Side-chain requirements of a minibinder against a MarR family regulator

The surface that the binder covers is a mostly helical patch on a MarR family transcriptional regulator from Myxococcota. It combines aromatic and aliphatic side chains with several arginines and lysines, and it takes in a short loop of glycine, phenylalanine and threonine.

The target sequence is: MPSKKPTSTTYADRGDVPMARLCAMAYRSLVDELHERLEARGYRGLKRSYGFVLLPARERTKTVSDVASEIGFTKQAASKLVESMRAAGYVELVANPADARSKLLRLTAAGERLLAQVEDIYRELEAEWAEVLGKRRLDALRGDLERILRARNEGALPGIRPGW

The starting design, a minibinder of 72 residues, is: SEIREAKLALARRLMEKYPEDDDAQLVLETAIAYLEKGISPAPVASLIELLGFLTGPILDDPEFQRLAAQVQ

Co-folded model of the target and the binder:
């Protein structure tokens, strides 16, 4: 679905959008819709940056320093983000059995439910894309994106920042 | 230098202009810390690109657009 914000008329006037801009538009559209639907499901006050922490926290192997390194934040900025999520009830820090001086991120039960809602909403949005494209073409689009990314990264998908 | 100070001034003004945007605050405070330490422009540019994916209102701010151009 198109963004609800006014779009730039520059590309529309010229008729094409560079692929990089189109991908950014599609990404932003999906994430904006995700947050609208999370709000409708009662998740108010979520910050977009929470997505940087949810997947690492599900792994149960990451410290705050690990998250800071992955997203490019200072330790202090990452600590503020994690504390906001802890105060909202989505994550906790637990003892690291391999190193008593560090703590590992973990999802709370509420954090697990939030991530399940995120994944459910993405399934809904992809079903809506399939109504526009057809399931076969949507699957091909996914495969084509993966093929291009792998070709530019020696056969592997590139490393990504965690996110929504 | 004058160029680094200009980037710092833009980032600080953007933080003051969008005080309710927690995501922008985190990204911009990180960028400021890196600029103050003289860390290379690539991590700062990556952070500014990240802000472009996290928030909508700041994307249309000419000062943000100037900062993004200056850290390329």
């Amino acid at each position: 679905m198109p963004s609800k914000k006014p779009t730039s008329t520059t590309y529309a006037d010229r008729g094409d959008v560079p692929m990089a801009r189109l991908c950014a538009m599609a990404y932003r559209s999906l994430v904006d819709e995700l947050h609208e639907r999370l709000e409708a499901r009662g998740y108010r006050g979520l910050k977009r940056s929470y997505g940087f922490v949810l997947l690492p926290a599900r792994e149960r192997t990451k410290t705050v320093s690990d998250v800071a390194s992955e997203i490019g934040f200072t330790k202090q900025a990452a600590s503020k983000l994690v504390e906001s999520m802890r105060a909202a009830g989505y994550v906790e820090l637990v003892a690291n059995p391999a190193d008593a001086r560090s703590k590992l991120l973990r999802l709370t039960a509420a954090g697990e439910r939030l991530l399940a809602q995120v994944e459910d909403i993405y399934r809904e949005l992809e079903a809506e894309w399939a109504e526009v494209l057809g399931k076969r073409r949507l699957d091909a689009l996914r495969g084509d994106l993966e093929r291009i990314l792998r070709a530019r990264n020696e056969g592997a998908l590139p490393g990504i920042r965690p996110g929504w | 230098s004058e160029i680094r100070e200009a980037k710092l001034a833009l980032a600080r003004r953007l933080m003051e202009k969008y005080p309710e945007d927690d995501d922008a605050q985190l990204v911009l405070e990180t960028a400021i810390a890196y600029l103050e330490k003289g860390i290379s422009p690539a991590p700062v540019a990556s952070l500014i690109e990240l802000l472009g994916f996290l928030t909508g209102p700041i994307l249309d701010d000419p000062e943000f657009q100037r900062l993004a151009a200056q850290v390329q």

Two binder helices form most of the starting interface. Helix 2 runs from target residues Lys47, Arg48 and Ser49 to the loop from Gly72 to Thr74 and the helix that follows it. Helix 3 meets the target's Tyr27, Arg28, Arg48, Phe52 and Phe73. Each candidate carries a swap made in the baseline, the best design so far, and is judged against it. However reasonable they seem, the structures and the effects on binding described here are computed predictions, and none is a measurement.

The first candidate, E29L, is predicted to be harmful. Glu29, on binder helix 2, lies against target Ala77 and forms a salt bridge with Lys80. Leucine touches the target's Gln76 and Ala77 but cannot pair with a charge, and the binder shifts, taking its Val27 off target Phe73. The new nonpolar contact apparently does not repay the lost salt bridge.

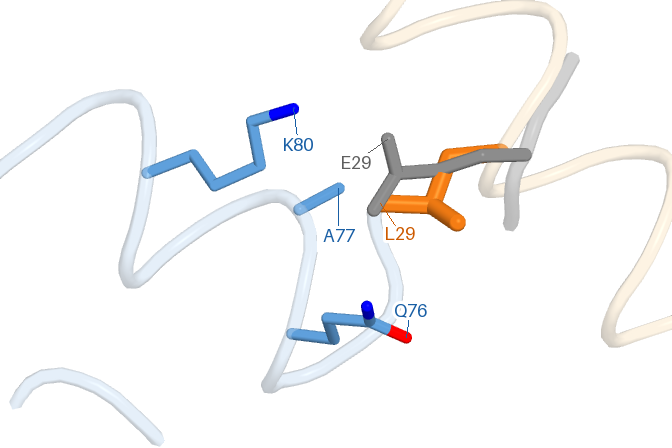
E29L is shown beside target Gln76, Ala77 and Lys80, with the old side chain in gray, the new one in orange and target residues in blue. Throughout, dashed lines are the polar contacts of just the one model drawn; the discussion ignores those that don't recur across predictions.

L54G, on helix 3, is predicted to be very harmful. The binder's Leu54 rests against target Arg48 and Phe52, and with glycine in its place no reliable bound arrangement emerges. Glycine removes the packing surface and may also loosen the helix.

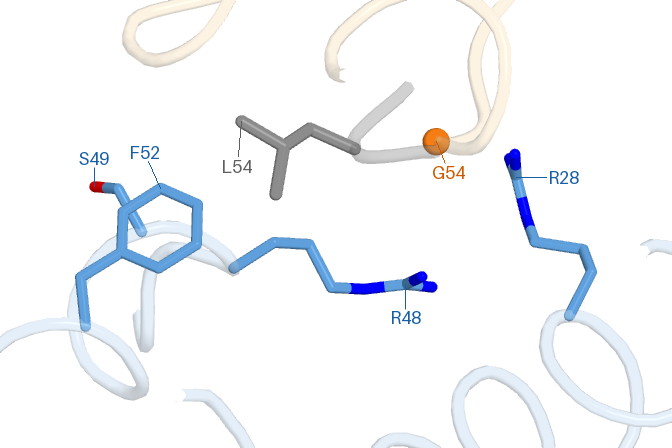
The L54G variant is laid onto the earlier design's pose, near target Arg28, Arg48, Ser49 and Phe52.

The prediction for D23E is also strongly harmful. Asp23, on binder helix 2, hydrogen bonds to the backbone of target Arg48 and Ser49 and to the Ser49 side chain. Glutamate keeps the charge, yet the binder can no longer be placed with confidence. One extra methylene probably carries the carboxylate past its partners.

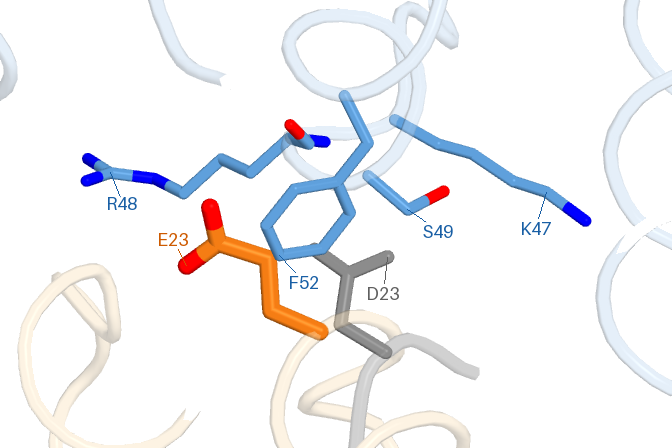
D23E is shown with target Lys47, Arg48, Ser49 and Phe52.

Further along helix 2, Y34H is predicted to be harmful. The binder's Tyr34 hydrogen bonds to the backbone of target Gly72 and leans on Thr74. Histidine preserves the bond but loses the packing, and binder Glu29 stops packing against target Lys80. The larger ring seems to matter as well as the hydrogen bond.

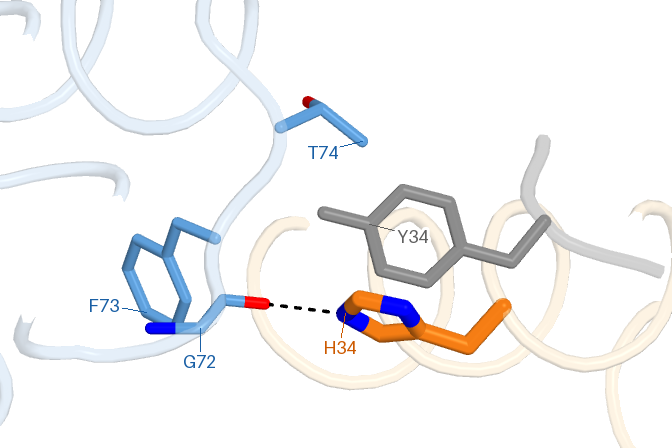
Y34H is shown beside target Gly72, Phe73 and Thr74.

The D23N candidate is predicted to suffer severe harm. Asparagine is close to aspartate in shape, but it yields no dependable pose in which to trace the bonds to target Arg48 and Ser49. It removes the charge and turns one acceptor into a donor, which suggests that the right length alone is insufficient.

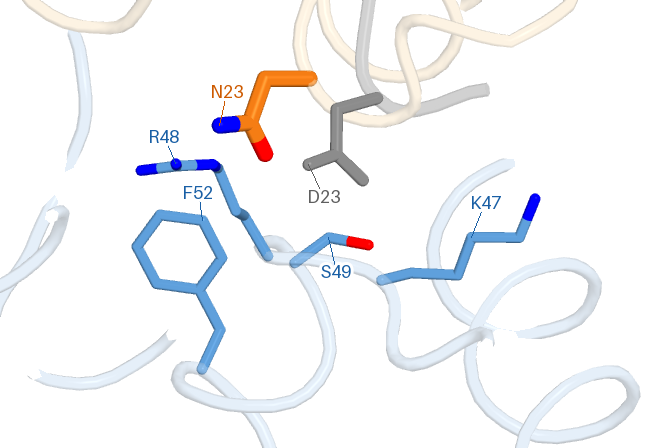
D23N appears with target Lys47, Arg48, Ser49 and Phe52.

On helix 3, L50S is predicted to be harmful. The binder's Leu50 contacts both Phe52 and Phe73 of the target, whereas serine makes no lasting contact. A small polar group is presumably a poor cover for these aromatic rings.

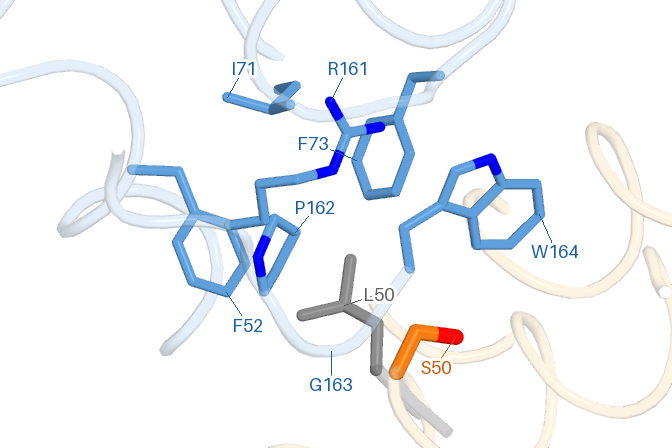
L50S is shown among target residues including Phe52, Ile71, Phe73 and Arg161.

E29D is likewise expected to be harmful. The shorter acid only grazes target Thr74 and Ala77 and makes no salt bridge to Lys80. The binder moves, and although its Phe53 gains contact with target Val31, its Asp22 loses a salt bridge to target Lys47, and its Asp23 and Leu26 lose packing against target Ser49 and Lys80 respectively. Taken with E29L, this implies that position 29 needs both charge and reach.

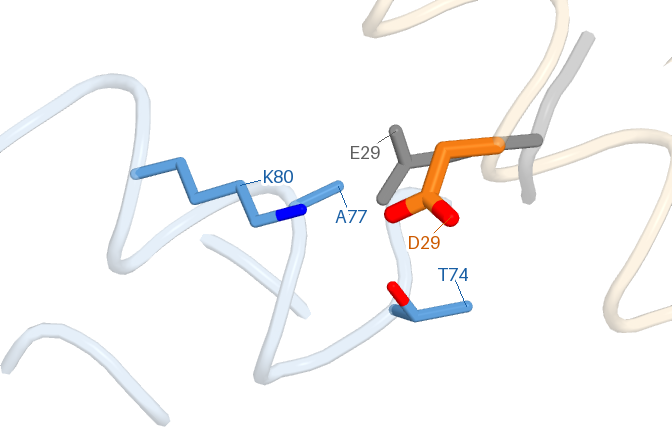
E29D is shown with target Thr74, Ala77 and Lys80.

The swap L26V is predicted to be highly harmful. From binder helix 2, Leu26 reaches into a cluster formed by target Phe73, Ala77, Lys80 and Leu81. With valine, the complex has no convincing geometry. Valine is hydrophobic too, but it is shorter and branches next to the backbone, so it probably cannot fill the same space.

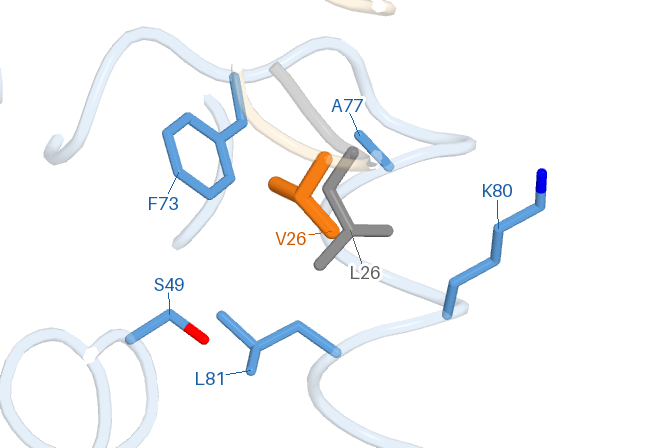
L26V is shown near target Phe73, Ala77, Lys80 and Leu81.

D23I is predicted to be harmful, though less so than the earlier swaps at this position. Isoleucine gives up the aspartate's hydrogen bonds and lies against target Arg48, Ser49 and Phe52. In the shifted pose, binder Asp22 takes over bonding to target Ser49 but loses its salt bridge to Lys47, while binder Leu26 leaves target Lys80 and Leu81. This partial substitution by the neighbouring aspartate may soften the loss.

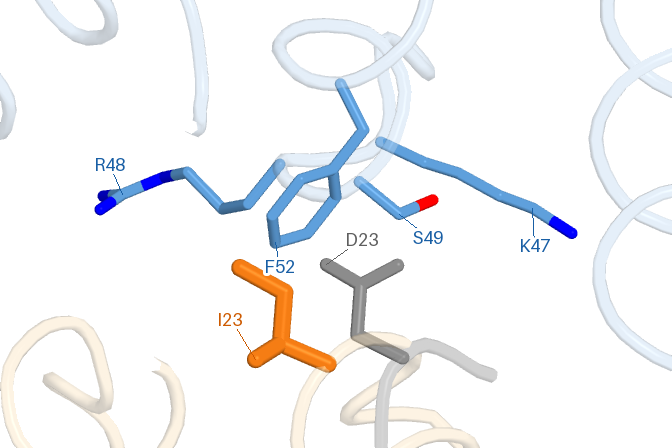
D23I is drawn with target Lys47, Arg48, Ser49 and Phe52.

For L54Y, the predicted effect is very harmful. Where leucine fits against target Arg48 and Phe52, tyrosine leaves the binder's placement uncertain. Since glycine fares badly as well, the site appears to suit a nonpolar side chain of intermediate size.

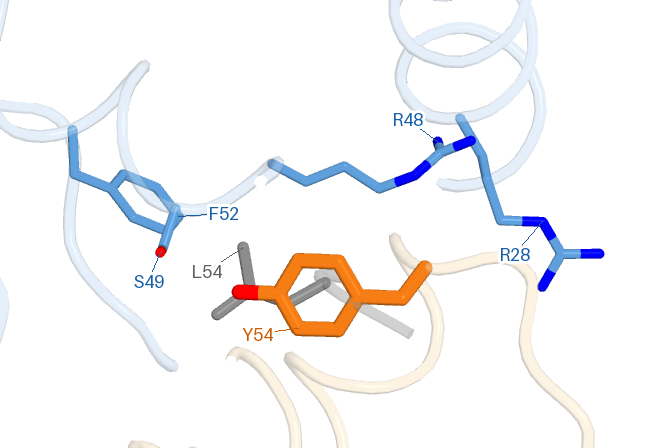
L54Y is shown with target Arg28, Arg48, Ser49 and Phe52.

A33Q, on helix 2, is predicted to be severely harmful. The binder's Ala33 only brushes target Thr74, yet glutamine gives no trustworthy pose. So slight a contact does not explain the result, although a lack of room for the longer side chain is possible.

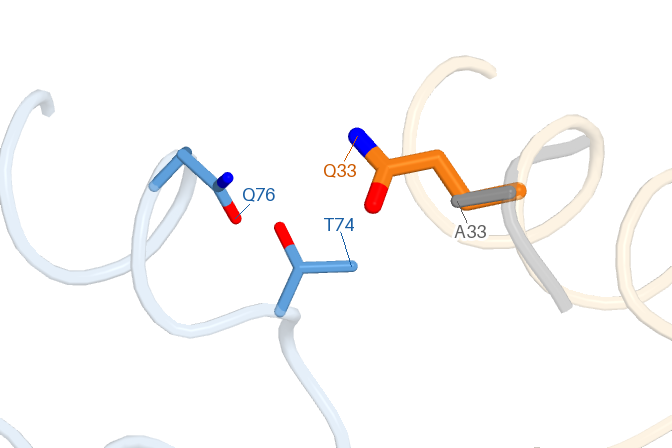
A33Q is shown beside target Thr74 and Gln76.

L26N is also expected to be very harmful. It puts a polar amide where leucine meets target Phe73, Ala77, Lys80 and Leu81, and no clear binding mode results. Like valine, asparagine probably underfills the site, with the added cost of burying a polar group.

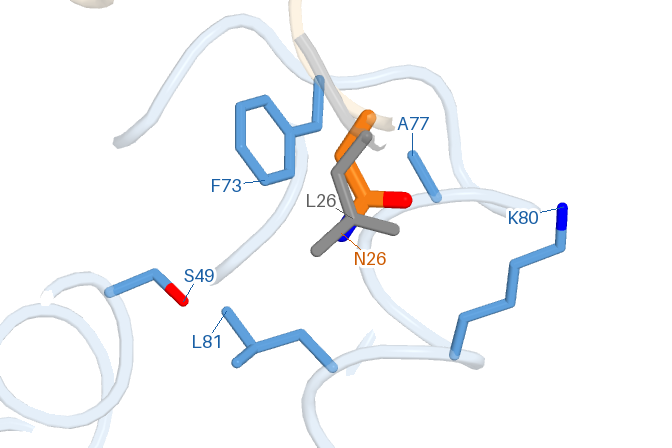
L26N appears with target Phe73, Ala77, Lys80 and Leu81.

T30S, on helix 2, is predicted to be very helpful. The binder's Thr30 sits against target Phe73, and serine keeps that contact while adding a hydrogen bond to the backbone of Thr74. Binder Tyr34 gains a bond to the target's Phe73 backbone and binder Thr55 meets target Arg48, although Glu29 gives up its packing against target Lys80. Removing a methyl group plausibly lets the helix settle closer to the target loop. This candidate becomes the baseline.

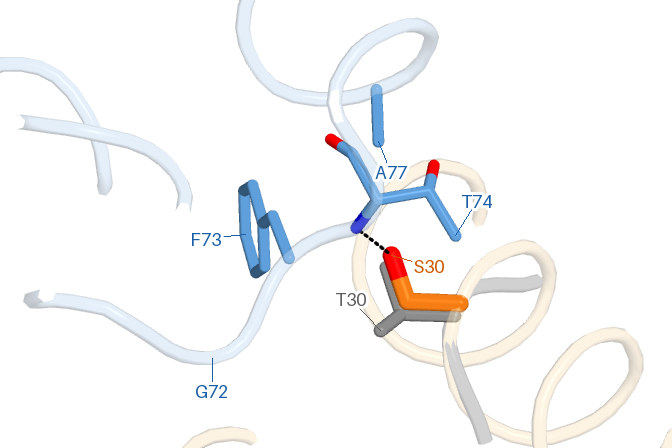
T30S is shown with target Gly72, Phe73, Thr74 and Ala77.

T55Q, in the loop after helix 3, is predicted to be harmless, with no clear gain. The binder's Thr55 hydrogen bonds to target Arg28 and touches Arg48, whereas glutamine lies along Arg28 and bonds to target Asp32. One set of contacts seems to offset the other, and the baseline keeps threonine.

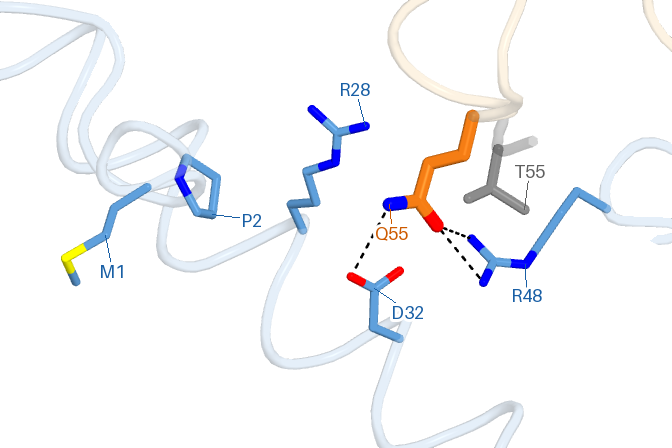
T55Q is shown among target residues including Arg28, Asp32 and Arg48.

The prediction for S30M is strongly harmful. Methionine lacks the hydroxyl that bonds to the target's Thr74 backbone, and the binder finds no well-defined position. The order of serine, threonine and methionine suggests that space beside target Phe73 is tight.

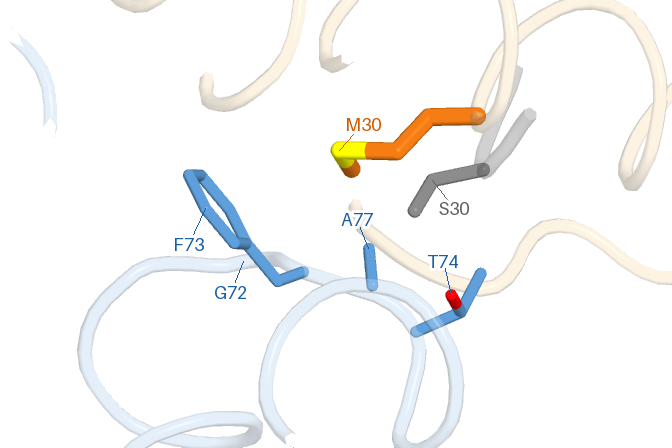
S30M is drawn with target Gly72, Phe73, Thr74 and Ala77.

G56P, at the start of helix 4, is predicted to be helpful. The binder's Gly56 has no persistent contact, and proline only skims target Arg28 and Arg48. Elsewhere, binder Tyr34 gains a bond to the target's Thr74 backbone and Leu54 reaches target Ser49, while Thr55 comes away from target Arg48. Proline restricts the backbone and often suits the first turn of a helix, so the benefit may come from steadying this segment. The swap joins T30S in the baseline.

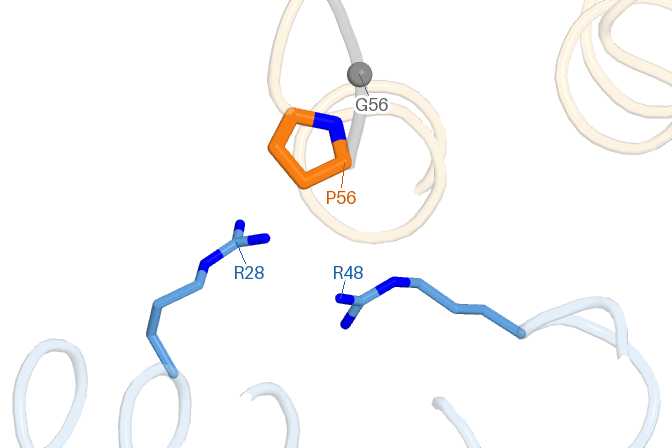
G56P is shown near target Arg28 and Arg48, with the old binder laid onto the new pose.

Made again in this baseline, D23N is still predicted to be very harmful. This time a pose is available, in which asparagine touches target Arg48 and Ser49 and bonds to the Ser49 backbone, but loses the bonds to the Arg48 backbone and the Ser49 side chain. Binder Leu54 also parts from both residues, and Tyr34 loses its bond to target Thr74. The carboxylate thus appears to hold more of the interface in place than its own contacts.

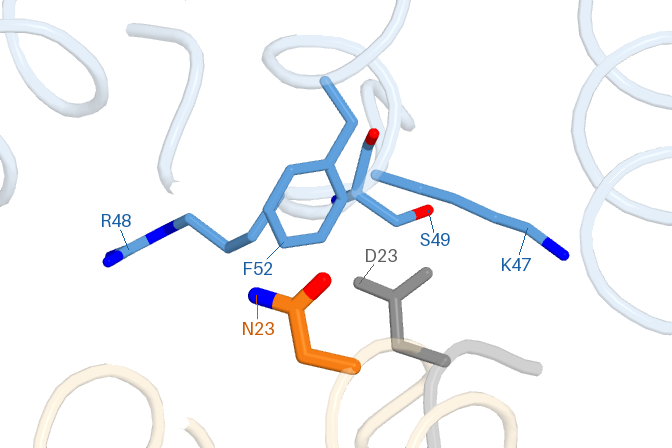
D23N is shown beside target Lys47, Arg48, Ser49 and Phe52.

L50I is predicted to be harmless and essentially neutral. In this baseline the binder's Leu50 contacts target Phe52, and isoleucine does the same. Set beside L50S, the result suggests that nonpolar bulk matters more here than the position of the branch. Leucine is retained.

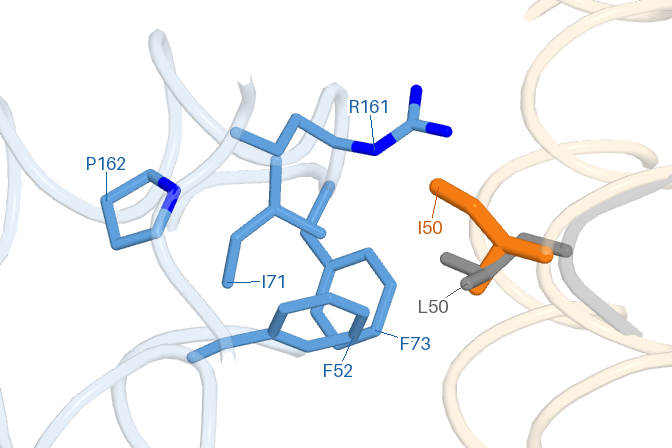
L50I is shown near target Phe52, Ile71, Phe73 and Arg161.

The best design overall is T30S/G56P, which has a confidently modelled interface and is predicted to be far better than the start. Its sequence is: SEIREAKLALARRLMEKYPEDDDAQLVLESAIAYLEKGISPAPVASLIELLGFLTPPILDDPEFQRLAAQVQ

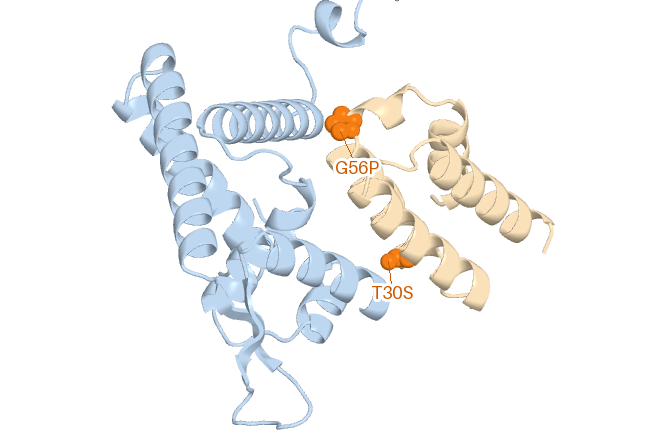
The whole final complex is shown with the target in pale blue, the binder in pale orange and the side chains that differ from the start as orange spheres.

The predictions favor a binder that hydrogen bonds to the target's backbone in two places. At target Arg48 and Ser49 they favor aspartate at binder position 23 over a longer acid, an amide or a hydrophobic group. At the target loop from Gly72 to Thr74 they favor a small serine at position 30 and tyrosine at 34, with alanine preferred to glutamine at 33. Nonpolar packing is best served by leucine at 26 and 54 and by leucine or isoleucine at 50, while position 29 calls for glutamate, which is long enough to pair with target Lys80.

At the edge of the interface, the predictions prefer proline to glycine at 56 and accept threonine or glutamine at 55. The final model also pairs binder Asp22 with target Lys47, Val27 and Leu47 with target Phe73, Ser46 with target Arg161, Gly52 with target Arg28 and Phe53 with target Tyr27, though no swap tests these positions. The changes expected to cost most are replacing Asp23 with glutamate or asparagine, shortening Leu26, adding bulk at 30 or 33, and making position 54 much smaller or larger.